The target was the glycine cleavage system transcriptional repressor of Thioalkalivibrio.

Target sequence: MVLIGADRPGLLEQVARFAMDAGCNLEDSRMSVLAGVCCISMAVSGNWKTLGKLESRLPRLEADTGFSLIARRVQPGEAPGQAMPYTVDVVALDQVGIVHALAEFFTSRGVNIRDMHTRAFRAQQTGTRMFSANLVIDIPAEQHLASLRGDFLDFCDDLNLDGVLDPIKG

Starting minibinder sequence: DDKLVIFLMSKKALAAVVAISEGKFSEEDFEEAERSLSEEELKRKIEKLSVAQITRYLQIFFAVFRRSS

A model of the two together, with the target as the first chain:
Amino acid sequence: MVLIGADRPGLLEQVARFAMDAGCNLEDSRMSVLAGVCCISMAVSGNWKTLGKLESRLPRLEADTGFSLIARRVQPGEAPGQAMPYTVDVVALDQVGIVHALAEFFTSRGVNIRDMHTRAFRAQQTGTRMFSANLVIDIPAEQHLASLRGDFLDFCDDLNLDGVLDPIKG
Amino acid sequence: DDKLVIFLMSKKALAAVVAISEGKFSEEDFEEAERSLSEEELKRKIEKLSVAQITRYLQIFFAVFRRSS
């Protein structure tokens, strides 16, 4: 299966060109398109002059694309403390609400979800619809890991999920 | 040297971010927020959200929306 992020190639390219024309460096971009719902996020870097130029031009980009534009200046090292990366792996019978339950569990505890991949599949022997999720989370250094892991395992038991929470090696 | 993070969102995505920030995670909640608030009101409500929060809420929205479509 071919990933069709390019069904709207002019939009992402238009946005990237907009940043480059202001003299900014495009460090990261992501585009999500599903059933006519679209979001582009991008991180650009530059000096005071080039970022100011880009910011002054953003209303034109918003008008040209017809989307709502939100821009944030981000300062390096603004994290409240050091956070350590962990993986979360969940497998379960496919059921509505697992993704939002996972997100709520971590966000209510101040744990940032860096990345999330989900997939549905059928168990080979039975054809039973199954669900898996793999998350990368950032656990603040001040968090009590043993308590969080225990809470997570209890959460999984309550929802009949088979889940683990492990550090990323390194 | 600072970084600038830019989000371009349809109104539905913007409404979902606001709804999720208020603890609401269903498609009906997203549709209600989209229907009941203007784009300007939605943008005002997310002014206090960090880049990390907006990013996380968008990931949640697309995961929920993908499963229901």
């Amino acid at each position: 299966m071919v990933l069709i992020g390019a069904d709207r190639p002019g939009l992402l390219e238009q946005v990237a060109r907009f940043a480059m024309d202001a003299g900014c460096n495009l460090e990261d971009s992501r585009m999500s398109v599903l059933a006519g719902v679209c979001c582009i996020s991008m991180a650009v870097s530059g000096n005071w002059k080039t970022l100011g130029k880009l910011e002054s031009r953003l209303p034109r980009l918003e008008a040209d694309t017809g989307f709502s534009l939100i821009a944030r200046r981000v300062q390096p090292g603004e994290a409240p403390g050091q956070a350590m990366p962990y993986t979360v792996d969940v497998v379960a019978l496919d059921q509505v609400g697992i993704v939002h339950a996972l997100a709520e569990f971590f966000t209510s505890r101040g744990v940032n979800i860096r990345d999330m991949h989900t997939r549905a599949f059928r168990a080979q022997q039975t054809g039973t619809r199954m669900f898996s999720a793999n998350l990368v989370i950032d656990i603040p250094a001040e968090q009590h890991l043993a308590s969080l892991r225990g809470d997570f395992l209890d959460f999984c038991d309550d929802l009949n999920l088979d889940g683990v929470l492990d550090p990323i090696k390194g | 040297d600072d970084k600038l993070v830019i989000f371009l969102m349809s109104k539905k995505a913007l409404a979902a971010v606001v709804a999720i920030s208020e603890g609401k995670f269903s498609e009906e909640d997203f549709e209600e927020a989209e229907r009941s608030l203007s784009e300007e009101e939605l943008k005002r409500k997310i002014e206090k959200l960090s880049v990390a929060q907006i990013t996380r809420y968008l990931q949640i929205f697309f995961a929920v929306f993908r499963r229901s479509s």

All structures and substitution effects were computed, and none was measured experimentally.

## Trial 1: L4Q

Introduced into the starting binder, which served as the first working design, L4Q was predicted to impair binding. L4, on the binder's strand, had formed a backbone hydrogen bond with target V44 and nestled among V44, L54, E55 and A71 to R73. The variant could not be placed reliably on the target, plausibly because a polar amide suited this largely nonpolar site poorly. Leucine was retained.

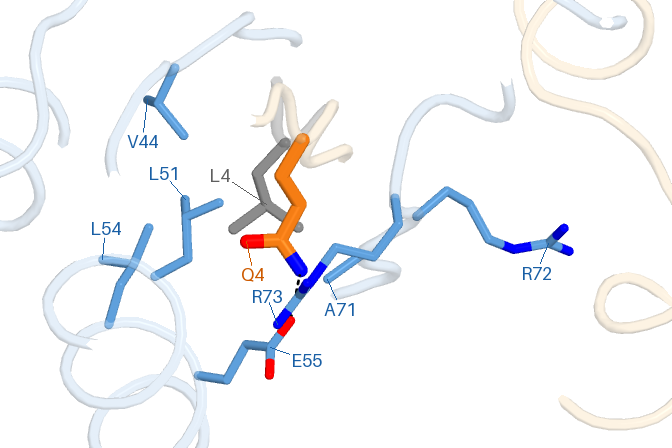
Binder substitution L4Q, with the old side chain in gray, the new one in orange and target residues including V44, L54 and E55 in blue. Throughout, dashed lines are the polar contacts of just the one model drawn; the text counts only contacts that most of the models share.

## Trial 2: F7L

Predicted affinity with F7L showed no real departure from the working design. Leucine preserved the strand's backbone hydrogen bond to target I70 and its contact with S41, but no longer lay against I70. The aromatic ring thus appeared dispensable, although the substitution was not adopted.

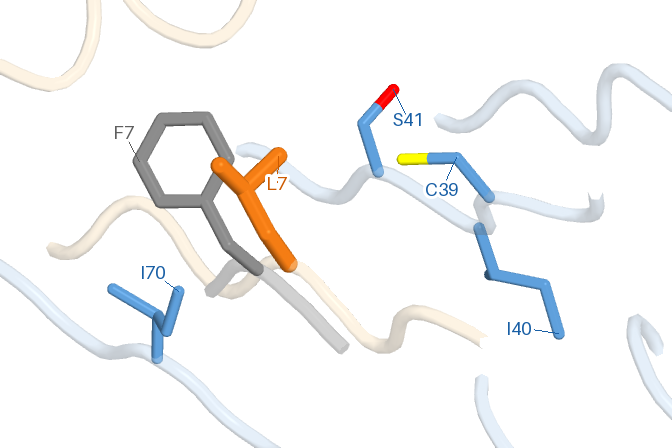
Binder substitution F7L beside target S41 and I70.

## Trial 3: F61Y

When F61Y was examined, the prediction was essentially unchanged binding. Both rings rested on target V37 from the binder's fourth helix, suggesting that the added hydroxyl had little to offer this hydrophobic contact. F61 was kept.

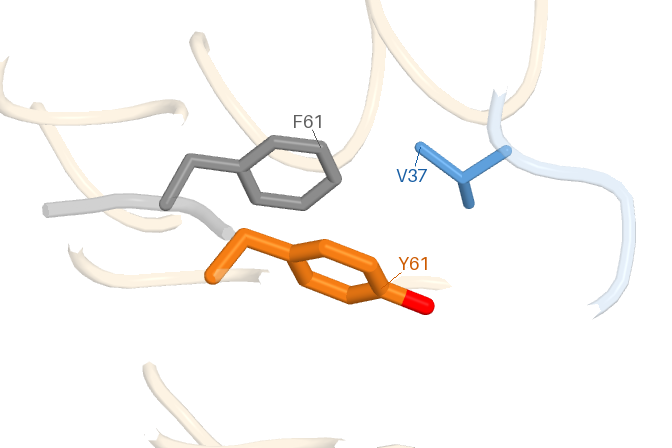
Binder substitution F61Y beside target V37.

## Trial 4: K3R

Carrying K3R, the binder was expected to bind like the working design. Arginine maintained the strand's salt bridge to target E27 and backbone hydrogen bond to V74, and also reached S45. Either positive side chain seemed adequate opposite the glutamate, and lysine remained.

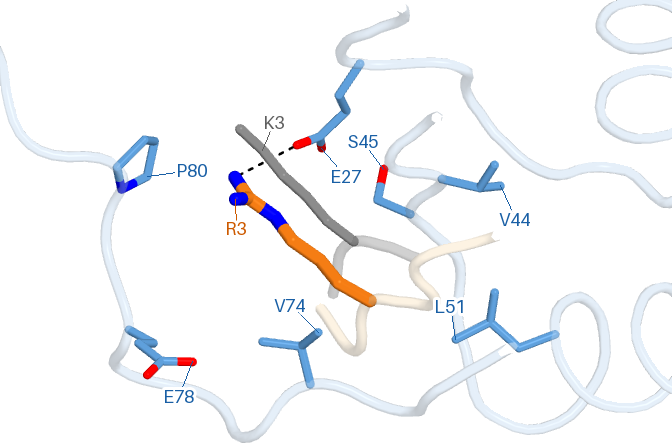
Binder substitution K3R with target E27, S45 and V74.

## Trial 5: F25H

The binder with F25H was comparable to the working design in modelled affinity. F25, in a binder loop, had leaned on target H100, whereas the more polar histidine found no consistent partner. That contact apparently contributed little, and the substitution was set aside.

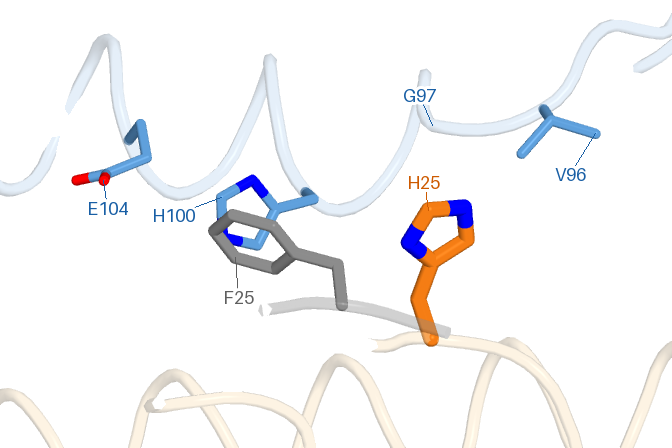
Binder substitution F25H near target H100 and E104.

## Trial 6: I6R

Swapped into the working design, I6R severely impaired predicted binding and was rejected. I6, midway along the binder's strand, had paired with the backbone of target M42 and packed against M42 and L69. No dependable binding arrangement emerged for the variant. A long, charged side chain was probably difficult both to fit and to strip of water among these hydrophobic residues.

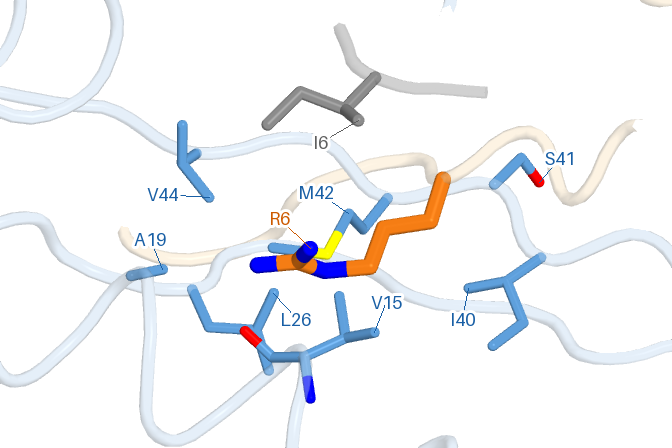
The I6R variant laid onto the earlier design's pose, with target V15, I40, M42 and V44.

## Trial 7: L8I

Computed affinity with L8I stayed level with that of the working design. Isoleucine kept the strand's contacts with target V15, F67 and L69, and packed against I40 while preserving the backbone hydrogen bond to it. This nonpolar pocket seemed to accept either isomer, and leucine stayed.

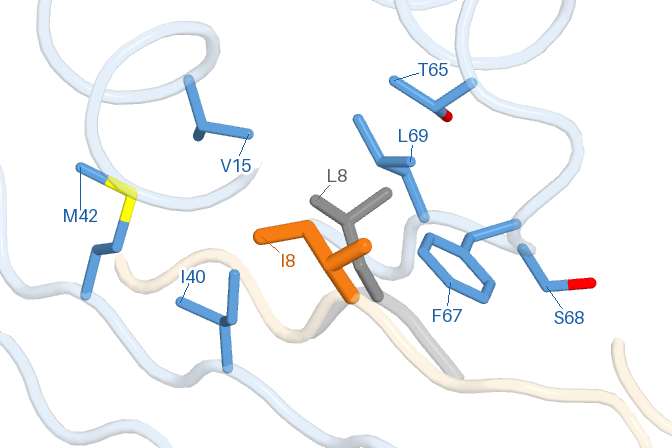
Binder substitution L8I among target V15, I40, F67 and L69.

## Trial 8: D2I

On examination, D2I had little effect on predicted binding and was not carried forward. At the beginning of the binder's strand, a salt bridge to target R73 gave way to hydrophobic contacts with W48 and L51 and a backbone hydrogen bond to G46. The gains may have roughly offset the lost charge pair.

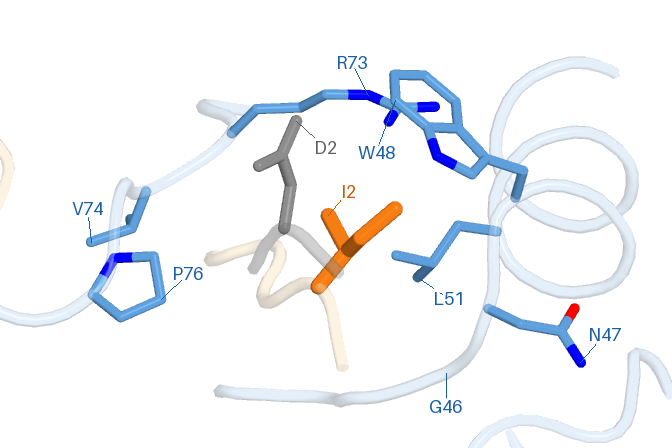
Binder substitution D2I with target G46, W48, L51 and R73.

## Trial 9: F62M

Carrying F62M in its fourth helix, the binder was predicted to bind much as before. Methionine retained the ring's contacts with target S32, L34 and C39, though not with V37. A flexible hydrophobic side chain appeared sufficient for this patch, but brought no advantage, so F62 remained.

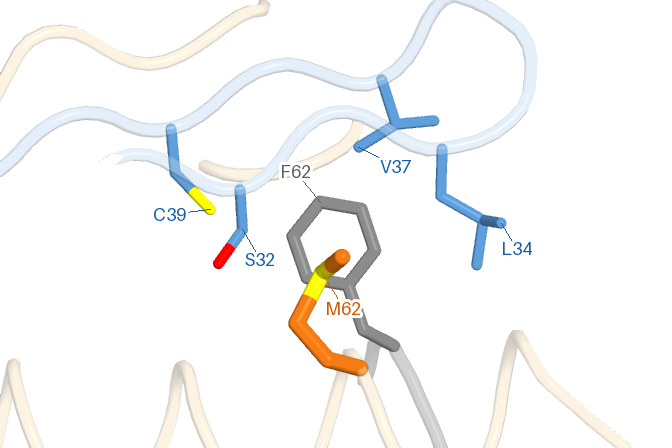
Binder substitution F62M against target S32, L34, V37 and C39.

## Trial 10: D1S

The variant with D1S was a stronger predicted binder and became the working design. Aspartate and serine alike only grazed target G46 and P76 from the binder's N terminus. Elsewhere, binder L14 met target S68 and binder F65 lost contact with target V37. These changes did not clearly explain the improvement.

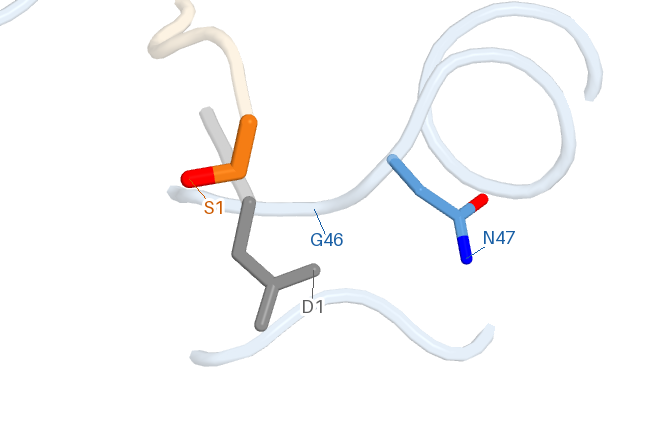
Binder substitution D1S near target G46 and N47.

## Trial 11: Q59A

Placed in the new working design, Q59A did not appreciably alter computed binding. The glutamine, in the binder's fourth helix, had only marginal contact with target R30, I113 and R114, and alanine merely brushed M116. There was seemingly little to lose by shortening it, and Q59 was left in place.

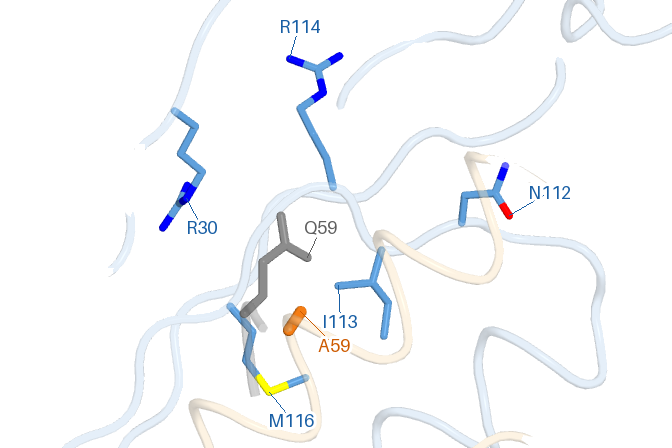
Binder substitution Q59A with target R30, I113, R114 and M116.

## Trial 12: S10P

Predicted affinity with S10P improved on the working design, and the substitution was adopted. In the loop following the binder's strand, serine had hydrogen bonded to the backbone of target C38. Proline gave up that bonding and settled against target F67, while binder V5 and L14 gained contacts with target A43 and I70, respectively. Its nonpolar ring may have suited the phenylalanine and also stiffened the loop.

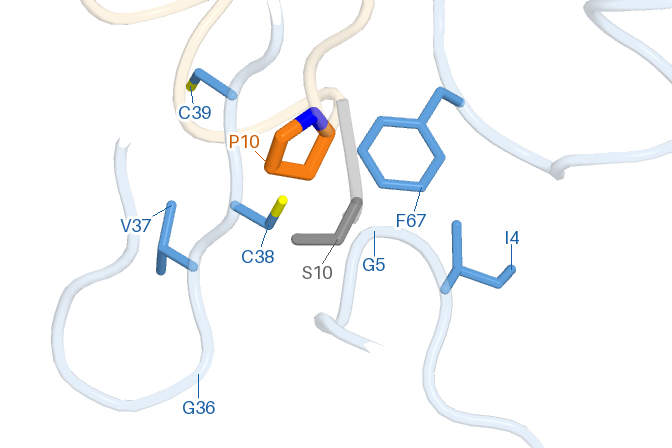
Binder substitution S10P with target V37, C38 and F67.

## Trial 13: R56S

For R56S, the prediction was greatly enhanced binding, and it joined D1S and S10P in the working design. Serine, in the binder's fourth helix, lost arginine's hydrogen bond to target N112 and contact with R114, but still touched N112 and I113 and bonded to the I113 backbone. Nearby, binder Q59 engaged target D115 and the M116 backbone, and binder I60 reached target I113. A smaller residue probably let the helix seat more closely, and removing a positive charge beside target R114 may also have helped.

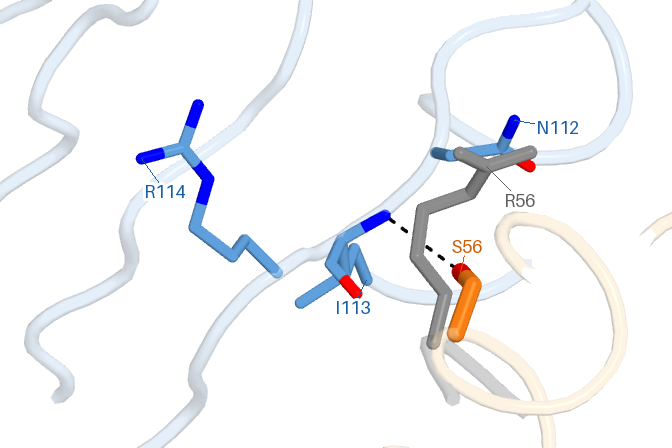
Binder substitution R56S beside target N112, I113 and R114.

## Trial 14: F25Y

Bearing F25Y, the binder was modelled to bind about as well as the working design. Its F25 by now lay against target H100, A103, E104 and T107, and tyrosine reproduced these contacts. The hydroxyl added no evident interaction, so phenylalanine was retained.

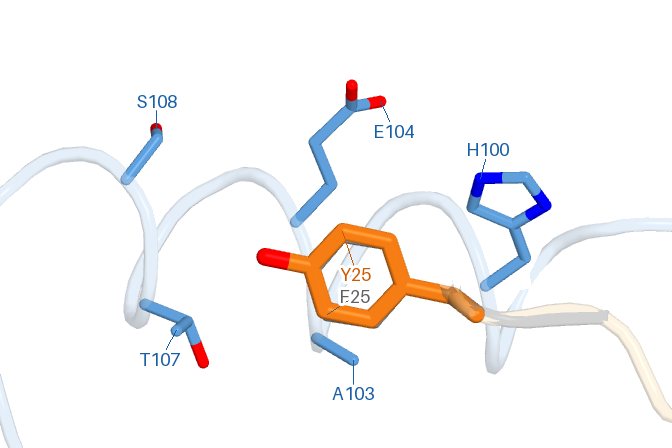
Binder substitution F25Y against target H100, A103, E104 and T107.

## Trial 15: I54E

The variant with I54E was a far weaker predicted binder than the working design and was discarded. I54, in the binder's fourth helix, had scarcely reached target I70 and R72. Glutamate formed a salt bridge with R72, but binder V5, F7 and P10 lost their packing against target A43, I70 and V37, respectively. Isoleucine may have supported the binder's own hydrophobic core, where a charge could cost more than the salt bridge returned.

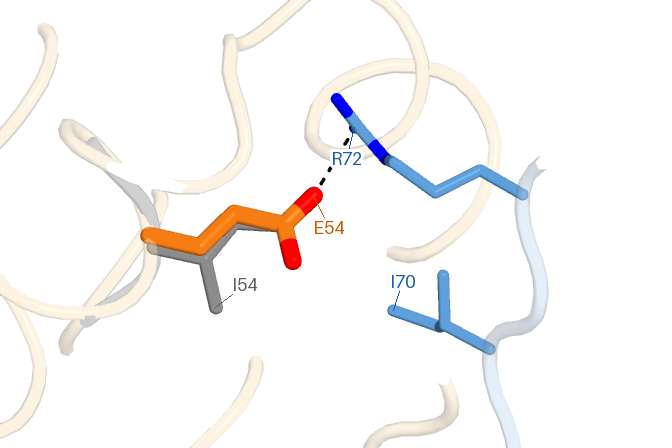
Binder substitution I54E near target I70 and R72.

## Trial 16: A52S

Introduced into the working design, A52S left predicted binding about the same and was not kept. Both small residues touched target N112 from near the start of the binder's fourth helix, and the serine hydroxyl gained no hydrogen bond to the target.

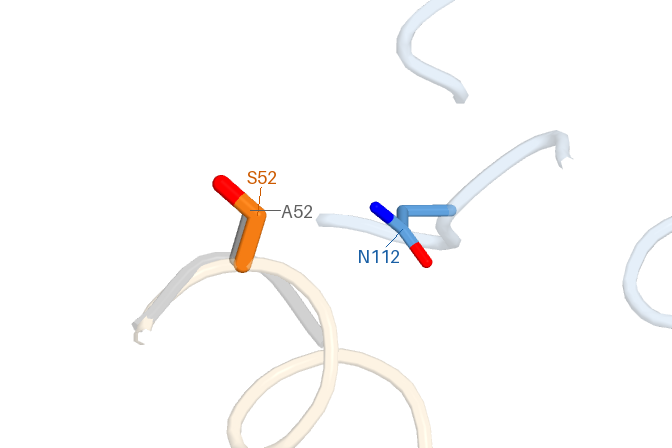
Binder substitution A52S beside target N112.

## Trial 17: S56Y

Computed affinity with S56Y declined sharply from that of the working design, so serine stayed. Tyrosine contacted target A103 and I113 and hydrogen bonded to T107, but lost the contact with N112 and the bond to the I113 backbone. Binder F25 also parted from target A103. Since arginine had made that backbone bond and still fared poorly, bulk was the likelier shared cause, perhaps through displacement of the helix.

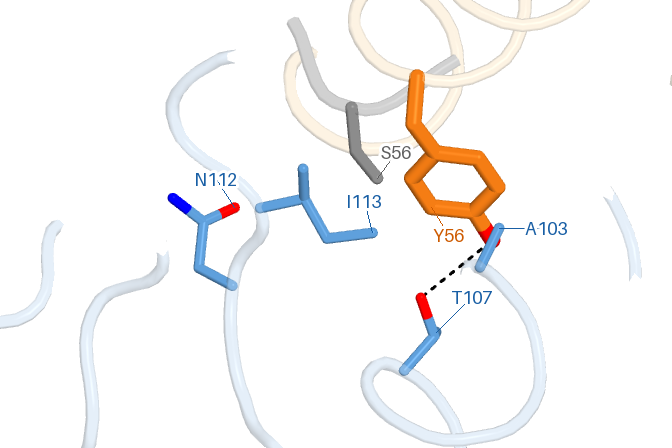
Binder substitution S56Y with target A103, T107, N112 and I113.

## Trial 18: D2N

When D2N was assessed, it made no appreciable difference to predicted binding, and aspartate was retained. Asparagine kept the backbone hydrogen bond that binder D2 now made with target G46, but lost the salt bridge to R73. Together with D2I, this suggested that the charge pair was not essential.

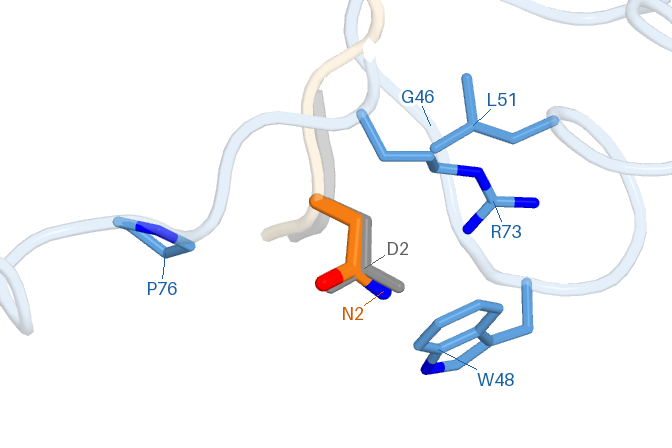
Binder substitution D2N with target G46 and R73.

## Trial 19: M9V

Carrying M9V, the binder was expected to match the working design in affinity. At the end of the binder's strand, valine preserved both the contact with target C39 and the backbone hydrogen bond to S68. Methionine's extra length seemed unnecessary, but the substitution was not adopted.

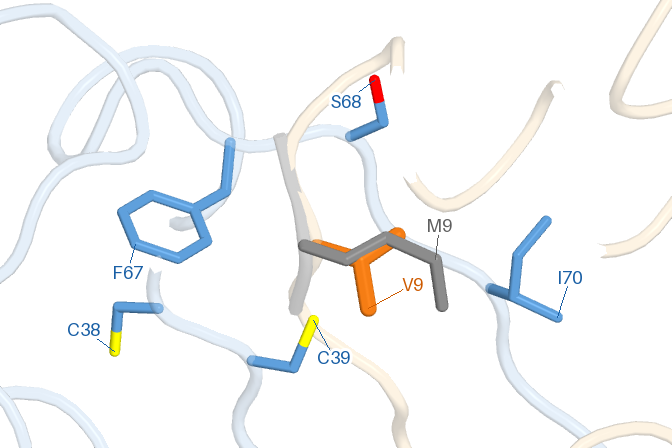
Binder substitution M9V with target C39 and S68.

## The resulting design

The best design combined D1S, S10P and R56S. It was predicted to bind far better than the starting binder, and its interface was modelled with confidence.

Final sequence: SDKLVIFLMPKKALAAVVAISEGKFSEEDFEEAERSLSEEELKRKIEKLSVAQITSYLQIFFAVFRRSS

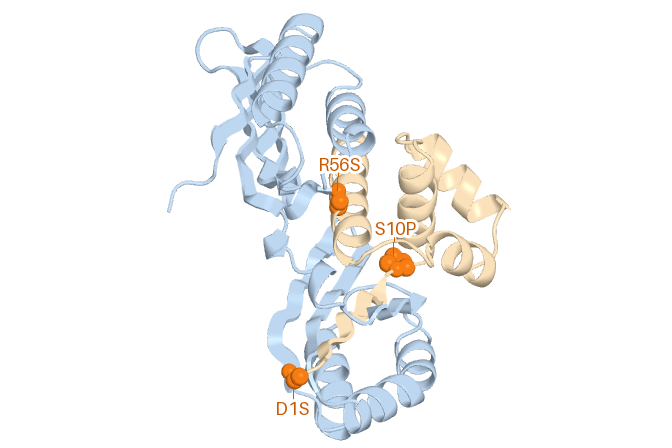
The whole final complex, with the target in pale blue, the binder in pale orange and the side chains changed by D1S, S10P and R56S as orange spheres.

The predictions favored a binder whose residues 2 to 9 paired, backbone to backbone, with target strands on both sides. Binder positions 4, 6 and 8 were best served by aliphatic side chains facing target residues such as V44, L54, M42, L69 and V15. Lysine or arginine at binder position 3 complemented target E27, positions 7 and 9 accepted smaller hydrophobic residues, and position 2 tolerated varied chemistry. Proline was preferred to serine at position 10, as was serine to aspartate at position 1, the latter for unclear reasons.

The binder's fourth helix supplied the other main surface. Here the predictions strongly favored a small residue, serine, at position 56, beside target N112 and I113. Hydrophobic or aromatic residues at binder positions 61 and 62 covered the patch around target L34 and V37 with some latitude in identity, and loop position 25 accepted each ring tried. The predictions argued against glutamine at binder position 4, arginine at 6, glutamate at 54 and bulky residues at 56, even where the new side chain offered a salt bridge or hydrogen bond of its own.